The starting design is a 66-residue minibinder that lays two helices against a deazaflavin-dependent oxidoreductase of the nitroreductase family, from Actinomycetes.

Target sequence: MAERSAGTAREMNAEMTARLLAGPPQPLEEGGLALRVLHVPGRRSGRPQRTPLGVTRLDGHDYLVSPEPGRDWVRNVEAAGGCELLAGGTRDARRAVRASGAEAARAVARYLANTRAPWVLSRFPVPAGATPEEVEPHLAALAVFRLEPGSGGGR

Starting binder: NDEEDADLEELKFILRKLKELKKLMKEKKENGGKLSDSAIEFMENMSMYAAVRGESVYERIKRRRR

Here is the predicted structure of the unmutated complex.
């Protein structure tokens, strides 16, 4: 099948996901970044999708950041208006609101400051260490969600 | 001990996957081909996983061995 390489990559995401679900959750402190498993229904299929990614905490809010606004998980979160964050045995239901302006710029800048993965950094239109003011003109090329507690959340 | 063995196994996993990531980058460059969006997403996810998880595991091992 033409998807054989993509199938292998999907298998690798599954193993990362399994390890994050099985091991102790990484701590998430103010100003920091921790790995979680994003769990959200596919916008067309309705089937659950799981993606390991970093969550940024800034000013008491959690944020998801993507350098690719057309990515499937971004579009799925947008369509659902929310998601679950999984770590260890915990399912943390969240509403997700698209962030913009200075708030989104600060979240992106914090995300970049905490990212020590050169391949990830290379995906952004600003260098690591960019200020929120330097990020702000590029927000149309990015996606940022502020996560809020879910109604009746699964805690 | 069992905790140290689990940490070392996690580092071995990360190193193995970083080798796979380098292989994907080489295949893209050598073949002039586009990577699928799923492959690009995996590379981003694995790079972030390795950076965040690998550093914390490595620091824990160093603290136990000082």
């Amino acid at each position: 099948m033409a998807e054989r390489s993509a199938g292998t990559a999907r298998e690798m995401n599954a193993e990362m996901t399994a390890r994050l679900l099985a091991g102790p959750p990484q701590p998430l402190e103010e100003g920091g970044l921790a790995l979680r498993v994003l769990h959200v229904p596919g916008r067309r299929s309705g089937r659950p999708q799981r993606t390991p990614l970093g969550v940024t905490r800034l000013d008491g809010h959690d944020y998801l950041v993507s350098p690719e606004p057309g990515r499937d998980w971004v579009r799925n979160v947008e369509a659902a208006g929310g998601c679950e964050l999984l770590a260890g045995g915990t399912r943390d239901a969240r509403r997700a609101v698209r962030a913009s302006g200075a708030e989104a710029a600060r979240a992106v800048a914090r995300y970049l400051a905490n990212t020590r993965a050169p391949w990830v950094l290379s995906r952004f239109p600003v260098p690591a260490g960019a200020t929120p003011e330097e990020v702000e003109p590029h927000l149309a090329a990015l996606a940022v969600f502020r996560l809020e507690p879910g109604s009746g959340g699964g805690r | 001990n069992d905790e140290e063995d689990a940490d070392l196994e996690e580092l071995k996993f990360i190193l193995r996957k970083l080798k796979e990531l380098k292989k994907l980058m080489k295949e893209k460059k050598e073949n002039g081909g586009k990577l699928s969006d799923s492959a690009i997403e995996f590379m981003e996810n694995m790079s972030m996983y390795a950076a965040v998880r690998g550093e914390s595991v490595y620091e824990r091992i160093k603290r136990r061995r000082r």

The binder's first helix runs along target Met12, Glu15, Met16 and Arg19. Its second reaches across target Leu35, Tyr111 and Trp119 and forms salt bridges with target Arg71 and Arg123. Every structure and binding outcome here comes from computation, with nothing measured experimentally. Each trial makes substitutions in the best binder so far, called the parent.

## Trial 1: Positions 41 and 47

Binder Glu41 rests against target Arg71, and Ser47 against target Trp119. What follows from aspartate in place of Glu41 and threonine in place of Ser47?

Prediction: Binding is greatly reduced, and the parent stays. Asp41 forms a salt bridge with target Arg71, and Thr47 meets target Ala117, Trp119 and Val120, but packing elsewhere on target Thr115, Arg116 and Arg123 is lost. The branched threonine may displace its neighbours, though either substitution could be responsible.

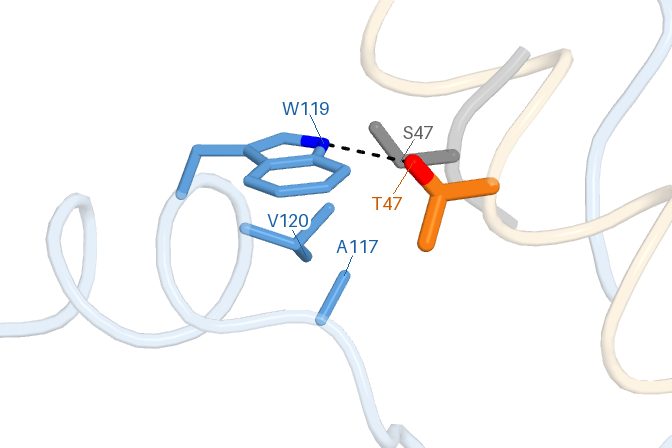
Threonine (orange) in place of Ser47 (gray), with target Ala117, Trp119 and Val120 (blue). Here and below, any dashes link polar atoms that lie close in one sampled model; the discussion ignores those that don't recur across predictions.

## Trial 2: Position 28

Binder Lys28 only grazes target Trp119. What does tyrosine in place of Lys28 do?

Prediction: Binding is improved, and Tyr28 is carried forward. It lies against target Trp119 and hydrogen-bonds to target Arg123. Tyrosine probably suits this spot because it offers a ring to one neighbour and a hydroxyl to the other.

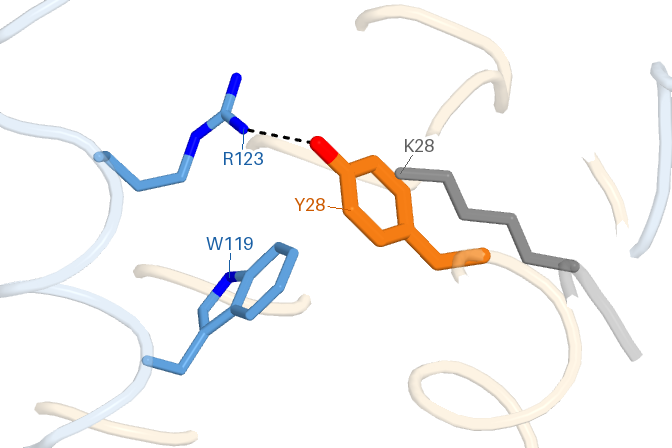
Tyrosine in place of Lys28, with target Trp119 and Arg123.

## Trial 3: Positions 48 and 53

Binder Met48 sits against target Tyr111, Thr115 and Val120, while Arg53 skims target Arg19, Leu20, Gln26 and Leu35. How does the design fare with glutamate in place of Met48 and methionine in place of Arg53?

Prediction: The pair improves computed binding and joins the parent. Glu48 touches target Leu35 and hydrogen-bonds to target Tyr111 and the backbone of target Gly54. Met53 settles against target Gln26 and Leu35. The hydrogen bonds may offset the cost of tucking in a charge, and methionine may suit the leucine, but their contributions cannot be separated.

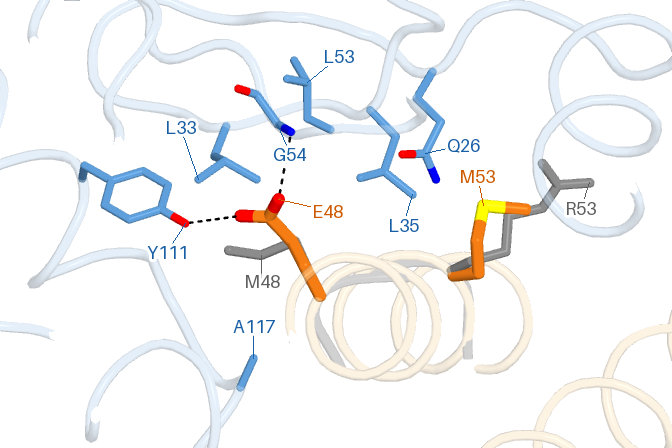
Glutamate in place of Met48 and methionine in place of Arg53, with target residues including Gln26, Leu35, Gly54 and Tyr111.

## Trial 4: Position 51

Binder Ala51 contacts target Arg116 and Ala117. Does valine in place of Ala51 matter?

Prediction: Binding is essentially unchanged, so alanine stays. Valine meets the same residues, which suggests that its extra bulk finds little new surface.

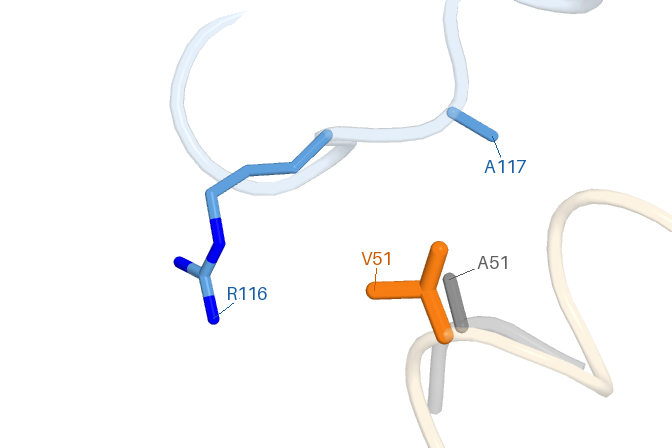
Valine in place of Ala51, with target Arg116 and Ala117.

## Trial 5: Position 5

Binder Asp5 has no lasting contact with the target. What about alanine in place of Asp5?

Prediction: Modelled binding is about the same, and the parent is retained. Alanine makes no steady contact either, so the position appears to lie outside the interface.

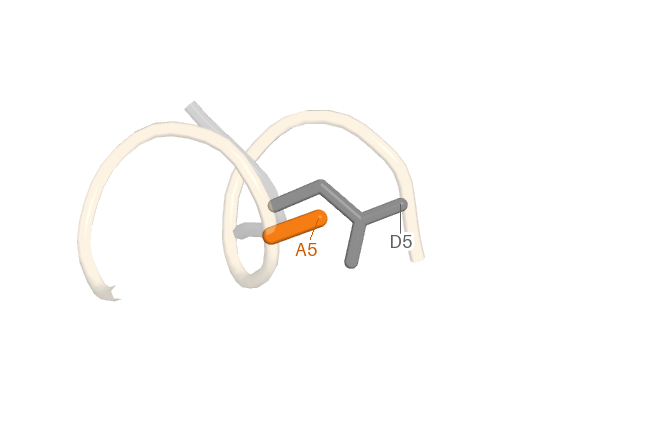
Alanine in place of Asp5, with no target residue near enough to draw.

## Trial 6: Positions 38 and 51

Binder Ser38 touches target Ala9, and Ala51 still meets target Arg116 and Ala117. What comes of glutamate in place of Ser38 together with valine in place of Ala51?

Prediction: The pair leaves binding effectively unchanged and is dropped. Glu38 hardly reaches target Ala9, while Val51 keeps alanine's partners. Binder Asp37 gains a salt bridge with target Arg71 but also nears target Glu68, so attraction and repulsion may cancel.

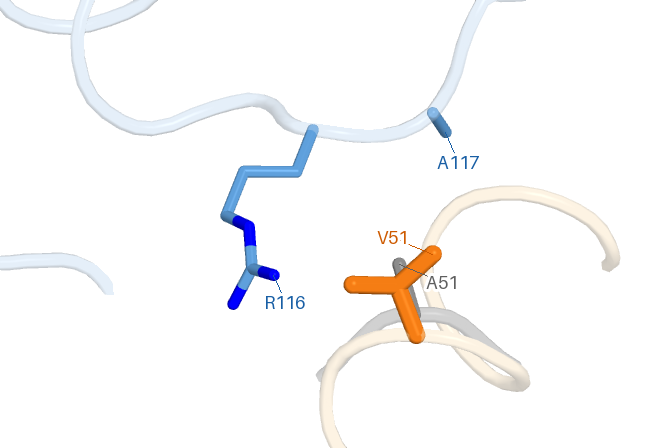
Valine in place of Ala51, beside target Arg116 and Ala117.

## Trial 7: Positions 17 and 39

Binder Lys17 forms a salt bridge with target Glu15, and Ala39 has no steady partner. What happens with glycine in place of Lys17 and leucine in place of Ala39?

Prediction: Binding is improved, and both substitutions are kept. Gly17 gives up the bridge and just brushes target Met12, while Leu39 reaches target Ser5. Binder Phe13 and Arg16 now pack against target Met12, and binder Glu20 against target Thr8. Glycine usually destabilizes a helix, but here it may let the first helix sit closer. The gain could equally come from leucine.

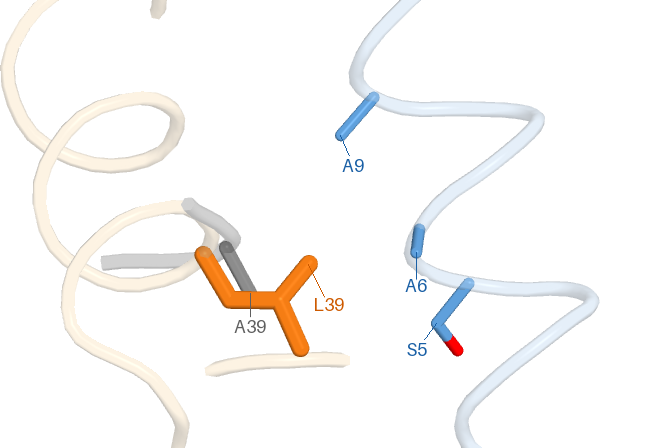
Leucine in place of Ala39, with target Ser5, Ala6 and Ala9.

## Trial 8: Position 23

Binder Lys23 makes glancing contact with target Ser5. How does arginine in place of Lys23 compare?

Prediction: There is no appreciable change in binding, and lysine remains. Arg23 hydrogen-bonds to target Ser5, but such a bond at the rim may merely replace one with water.

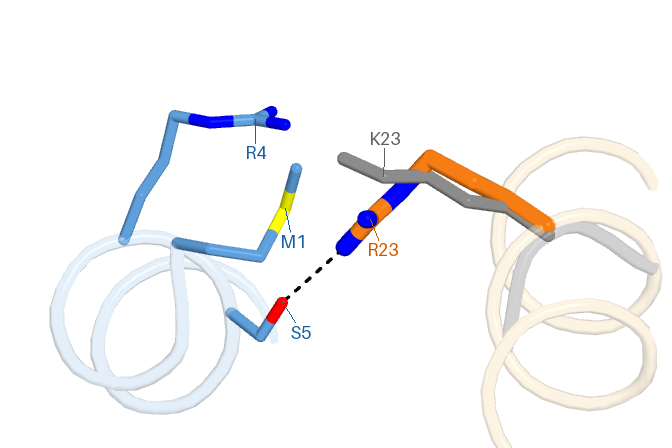
Arginine in place of Lys23, with target Met1, Arg4 and Ser5.

## Trial 9: Position 45

Binder Asn45 hydrogen-bonds to target Asn13 and lies against target Met16 and Pro52. What is the effect of arginine in place of Asn45?

Prediction: Binding holds about level, so the parent stands. Arg45 packs against target Thr51 and Pro52 and loses the hydrogen bond, apparently an even trade.

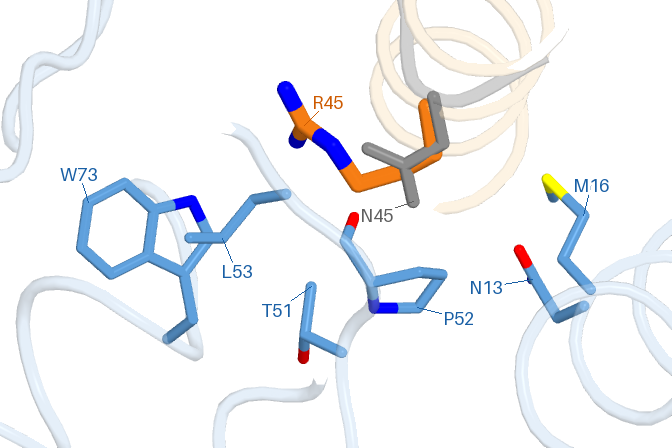
Arginine in place of Asn45, with target residues including Asn13, Met16, Thr51 and Pro52.

## Trial 10: Positions 42 and 53

Binder Phe42 covers target Ala9, Met12 and Met16, and Met53 meets target Gln26 and Leu35. Where do tryptophan in place of Phe42 and lysine in place of Met53 lead?

Prediction: Binding is reduced, and neither is kept. Trp42 hydrogen-bonds to the backbone of target Ala9 but trades target Met16 for Asn13, and binder Asn45 loses its contacts with both of those residues. Lys53 retains only target Leu35. The larger ring may crowd Asn45, and lysine's charge may suit the leucine poorly.

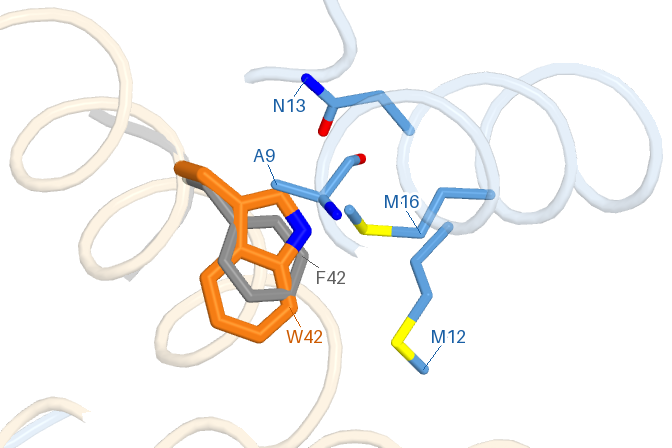
Tryptophan in place of Phe42, with target Ala9, Met12, Asn13 and Met16.

## Trial 11: Positions 9 and 27

Binder Glu9 scarcely reaches target Arg19, and Glu27 only skims target Ser5. What do aspartate in place of Glu9 and leucine in place of Glu27 bring?

Prediction: Binding is practically unchanged, and the parent continues. Asp9 forms a salt bridge with target Arg19, while Leu27 stays at the fringe. That arginine already pairs with binder Glu10, so a second acid may add little.

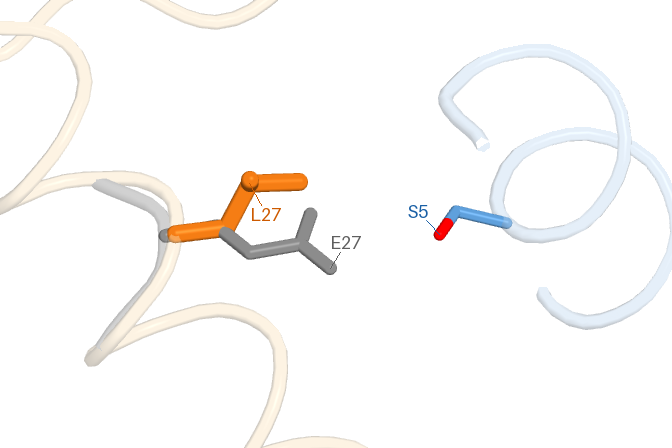
Leucine in place of Glu27, with target Ser5.

## Trial 12: Position 10

Binder Glu10 has a salt bridge with target Arg19. What if the charge is reversed, with arginine in place of Glu10?

Prediction: The reversal leaves binding about unchanged and is not adopted. Arg10 has little contact with target Arg19, but binder Glu9 takes over the bridge, which probably cushions the loss.

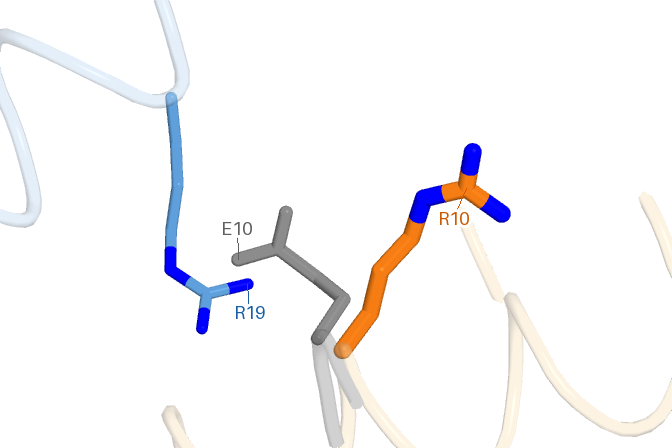
Arginine in place of Glu10, with target Arg19.

## Trial 13: Positions 20 and 43

Binder Glu20 lies against target Thr8 and Met12, and Met43 against target Trp119. How do tyrosine in place of Glu20 and glutamine in place of Met43 fare?

Prediction: Binding is sharply reduced, and both are discarded. Tyr20 keeps its partners and adds a hydrogen bond to the backbone of target Ser5. Gln43 still touches target Trp119, but binder Tyr28 loses its hold on target Trp119 and Arg123. A polar amide may unsettle this cluster, although the bulky Tyr20 could also shift the first helix.

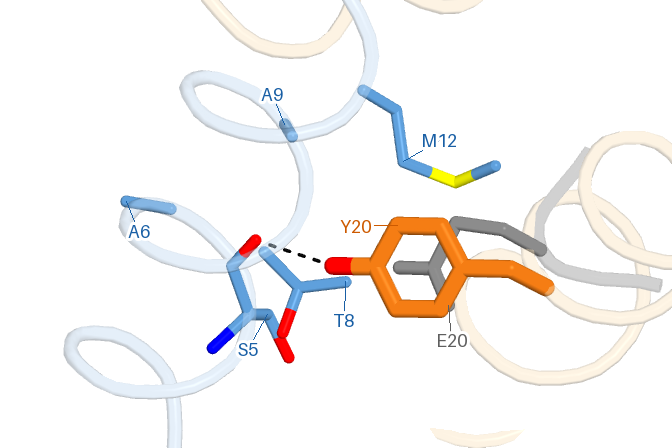
Tyrosine in place of Glu20, with target residues including Ser5, Thr8 and Met12.

## Trial 14: Positions 43 and 47

Binder Met43 rests on target Trp119, while Ser47 now only brushes the target from Ala117 to Val120. What results from leucine in place of Met43 and methionine in place of Ser47?

Prediction: Together they reduce computed binding, so the parent stays. Leu43 keeps target Trp119, and Met47 contacts target Ala117, Trp119 and Val120. However, the hydrogen bonds from binder Tyr28 to target Arg123 and from binder Asn45 to target Asn13 disappear. Reshaping the surface that faces the tryptophan may disturb the fit farther away.

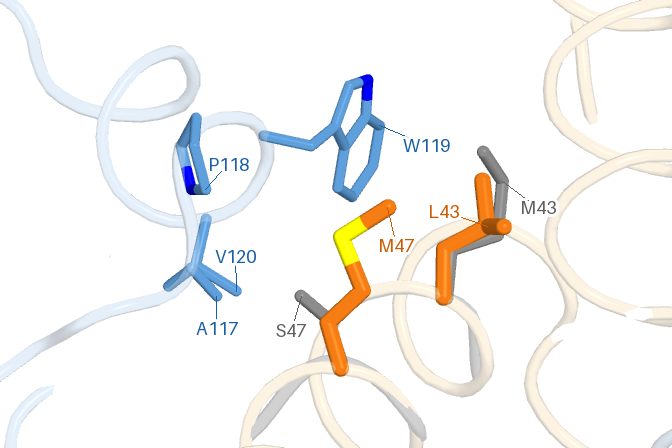
Methionine in place of Ser47 and leucine in place of Met43, with target Ala117, Pro118, Trp119 and Val120.

## Trial 15: Positions 13 and 44

Binder Phe13 spans target Met12, Glu15, Met16 and Arg19. Binder Glu44 bridges target Arg71 and Arg123 and touches target Trp119 and Val120. What about glutamate in place of Phe13 and aspartate in place of Glu44?

Prediction: Binding is reduced, and the pair is set aside. Glu13 exchanges broad packing for a salt bridge with target Arg19. Asp44 keeps its bridges and hydrogen-bonds to target Trp119 but leaves target Val120, and binder Tyr28 loses its bond to target Arg123. Lost nonpolar contact at either position is a plausible cause.

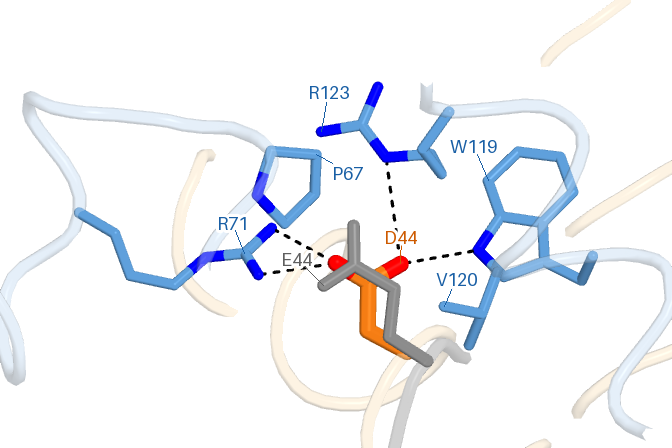
Aspartate in place of Glu44, with target residues including Arg71, Trp119, Val120 and Arg123.

## Trial 16: Positions 10 and 41

Binder Glu10 pairs with target Arg19, and Glu41 leans on target Arg71. What changes with glutamine in place of Glu10 and glutamine in place of Glu41?

Prediction: Binding comes out much the same, and the glutamates remain. Gln10 hydrogen-bonds to target Arg19, while Gln41 keeps target Arg71 and hydrogen-bonds to target Thr51. Neutral polar groups seem able to stand in for these charges.

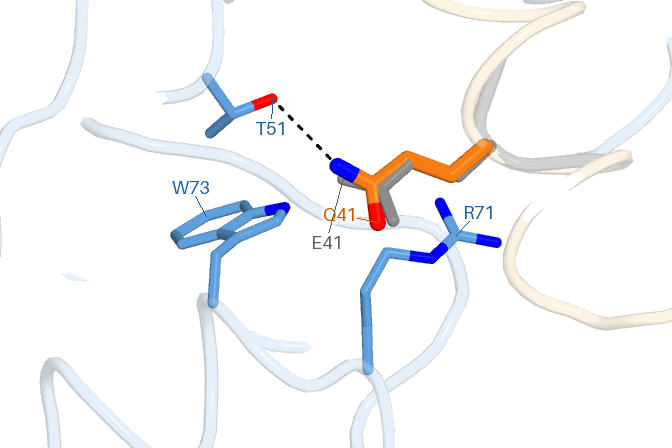
Glutamine in place of Glu41, with target Thr51, Arg71 and Trp73.

## Trial 17: Position 55

Binder Glu55 forms a salt bridge with target Arg116. Does aspartate in place of Glu55 make a difference?

Prediction: Binding is essentially unchanged, and the parent is kept. The shorter acid makes the same bridge, presumably because the flexible arginine can adjust.

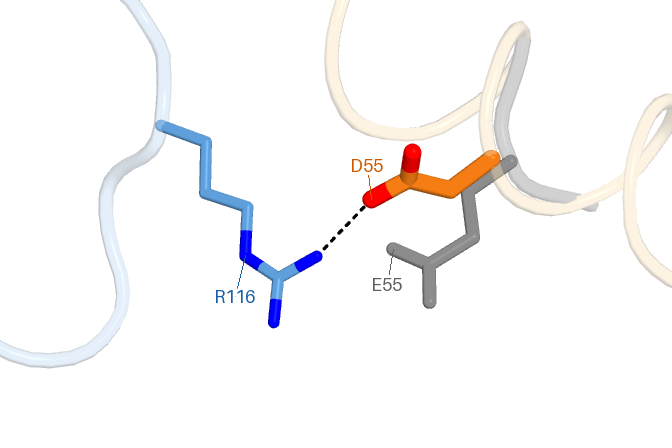
Aspartate in place of Glu55, with target Arg116.

## What the target favors

The best design is the one from trial 7, carrying Gly17, Tyr28, Leu39, Glu48 and Met53. Its predicted binding is greatly improved over the start, and its interface is modelled with confidence.

Final binder: NDEEDADLEELKFILRGLKELKKLMKEYKENGGKLSDSLIEFMENMSEYAAVMGESVYERIKRRRR

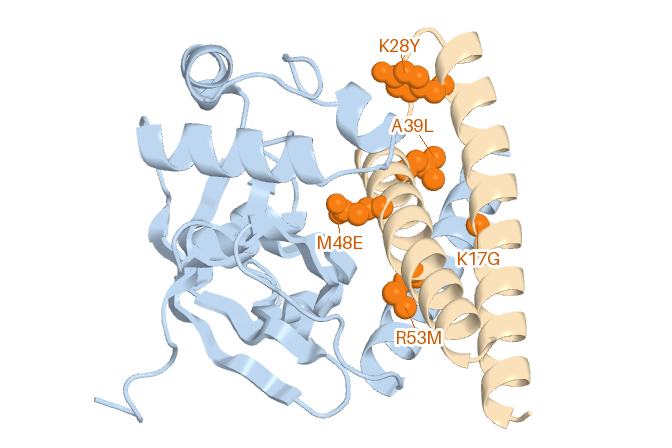
The final complex, with the target pale blue, the binder pale orange and the side chains that differ from the start as orange spheres.

Around target Trp119 and Arg123, the predictions favor tyrosine at binder position 28, the only gain traced to a single substitution. It works alongside Met43, a small Ser47 and Glu44, which pairs with target Arg71 and Arg123. Along target Met12 and Met16, they favor phenylalanine at binder positions 13 and 42, with the Gly17 and Leu39 combination nearby. Near target Leu35, they favor a hydrogen-bond acceptor, Glu48, together with an uncharged Met53, while binder Tyr49 and Val52 supply packing that no trial tests directly.

Binder positions 5, 10, 23, 45, 51 and 55 tolerate the substitutions tried, and extra polar contacts at the rim bring little predicted benefit. The predictions argue against enlarging Ser47 or Phe42, replacing Met43, shortening Glu44, or putting a charge at position 13 or 53, although each of these cautions rests on paired substitutions. Above all, they favor preserving the cluster around target Trp119, since every trial that breaks the bond between binder Tyr28 and target Arg123 also reduces predicted binding.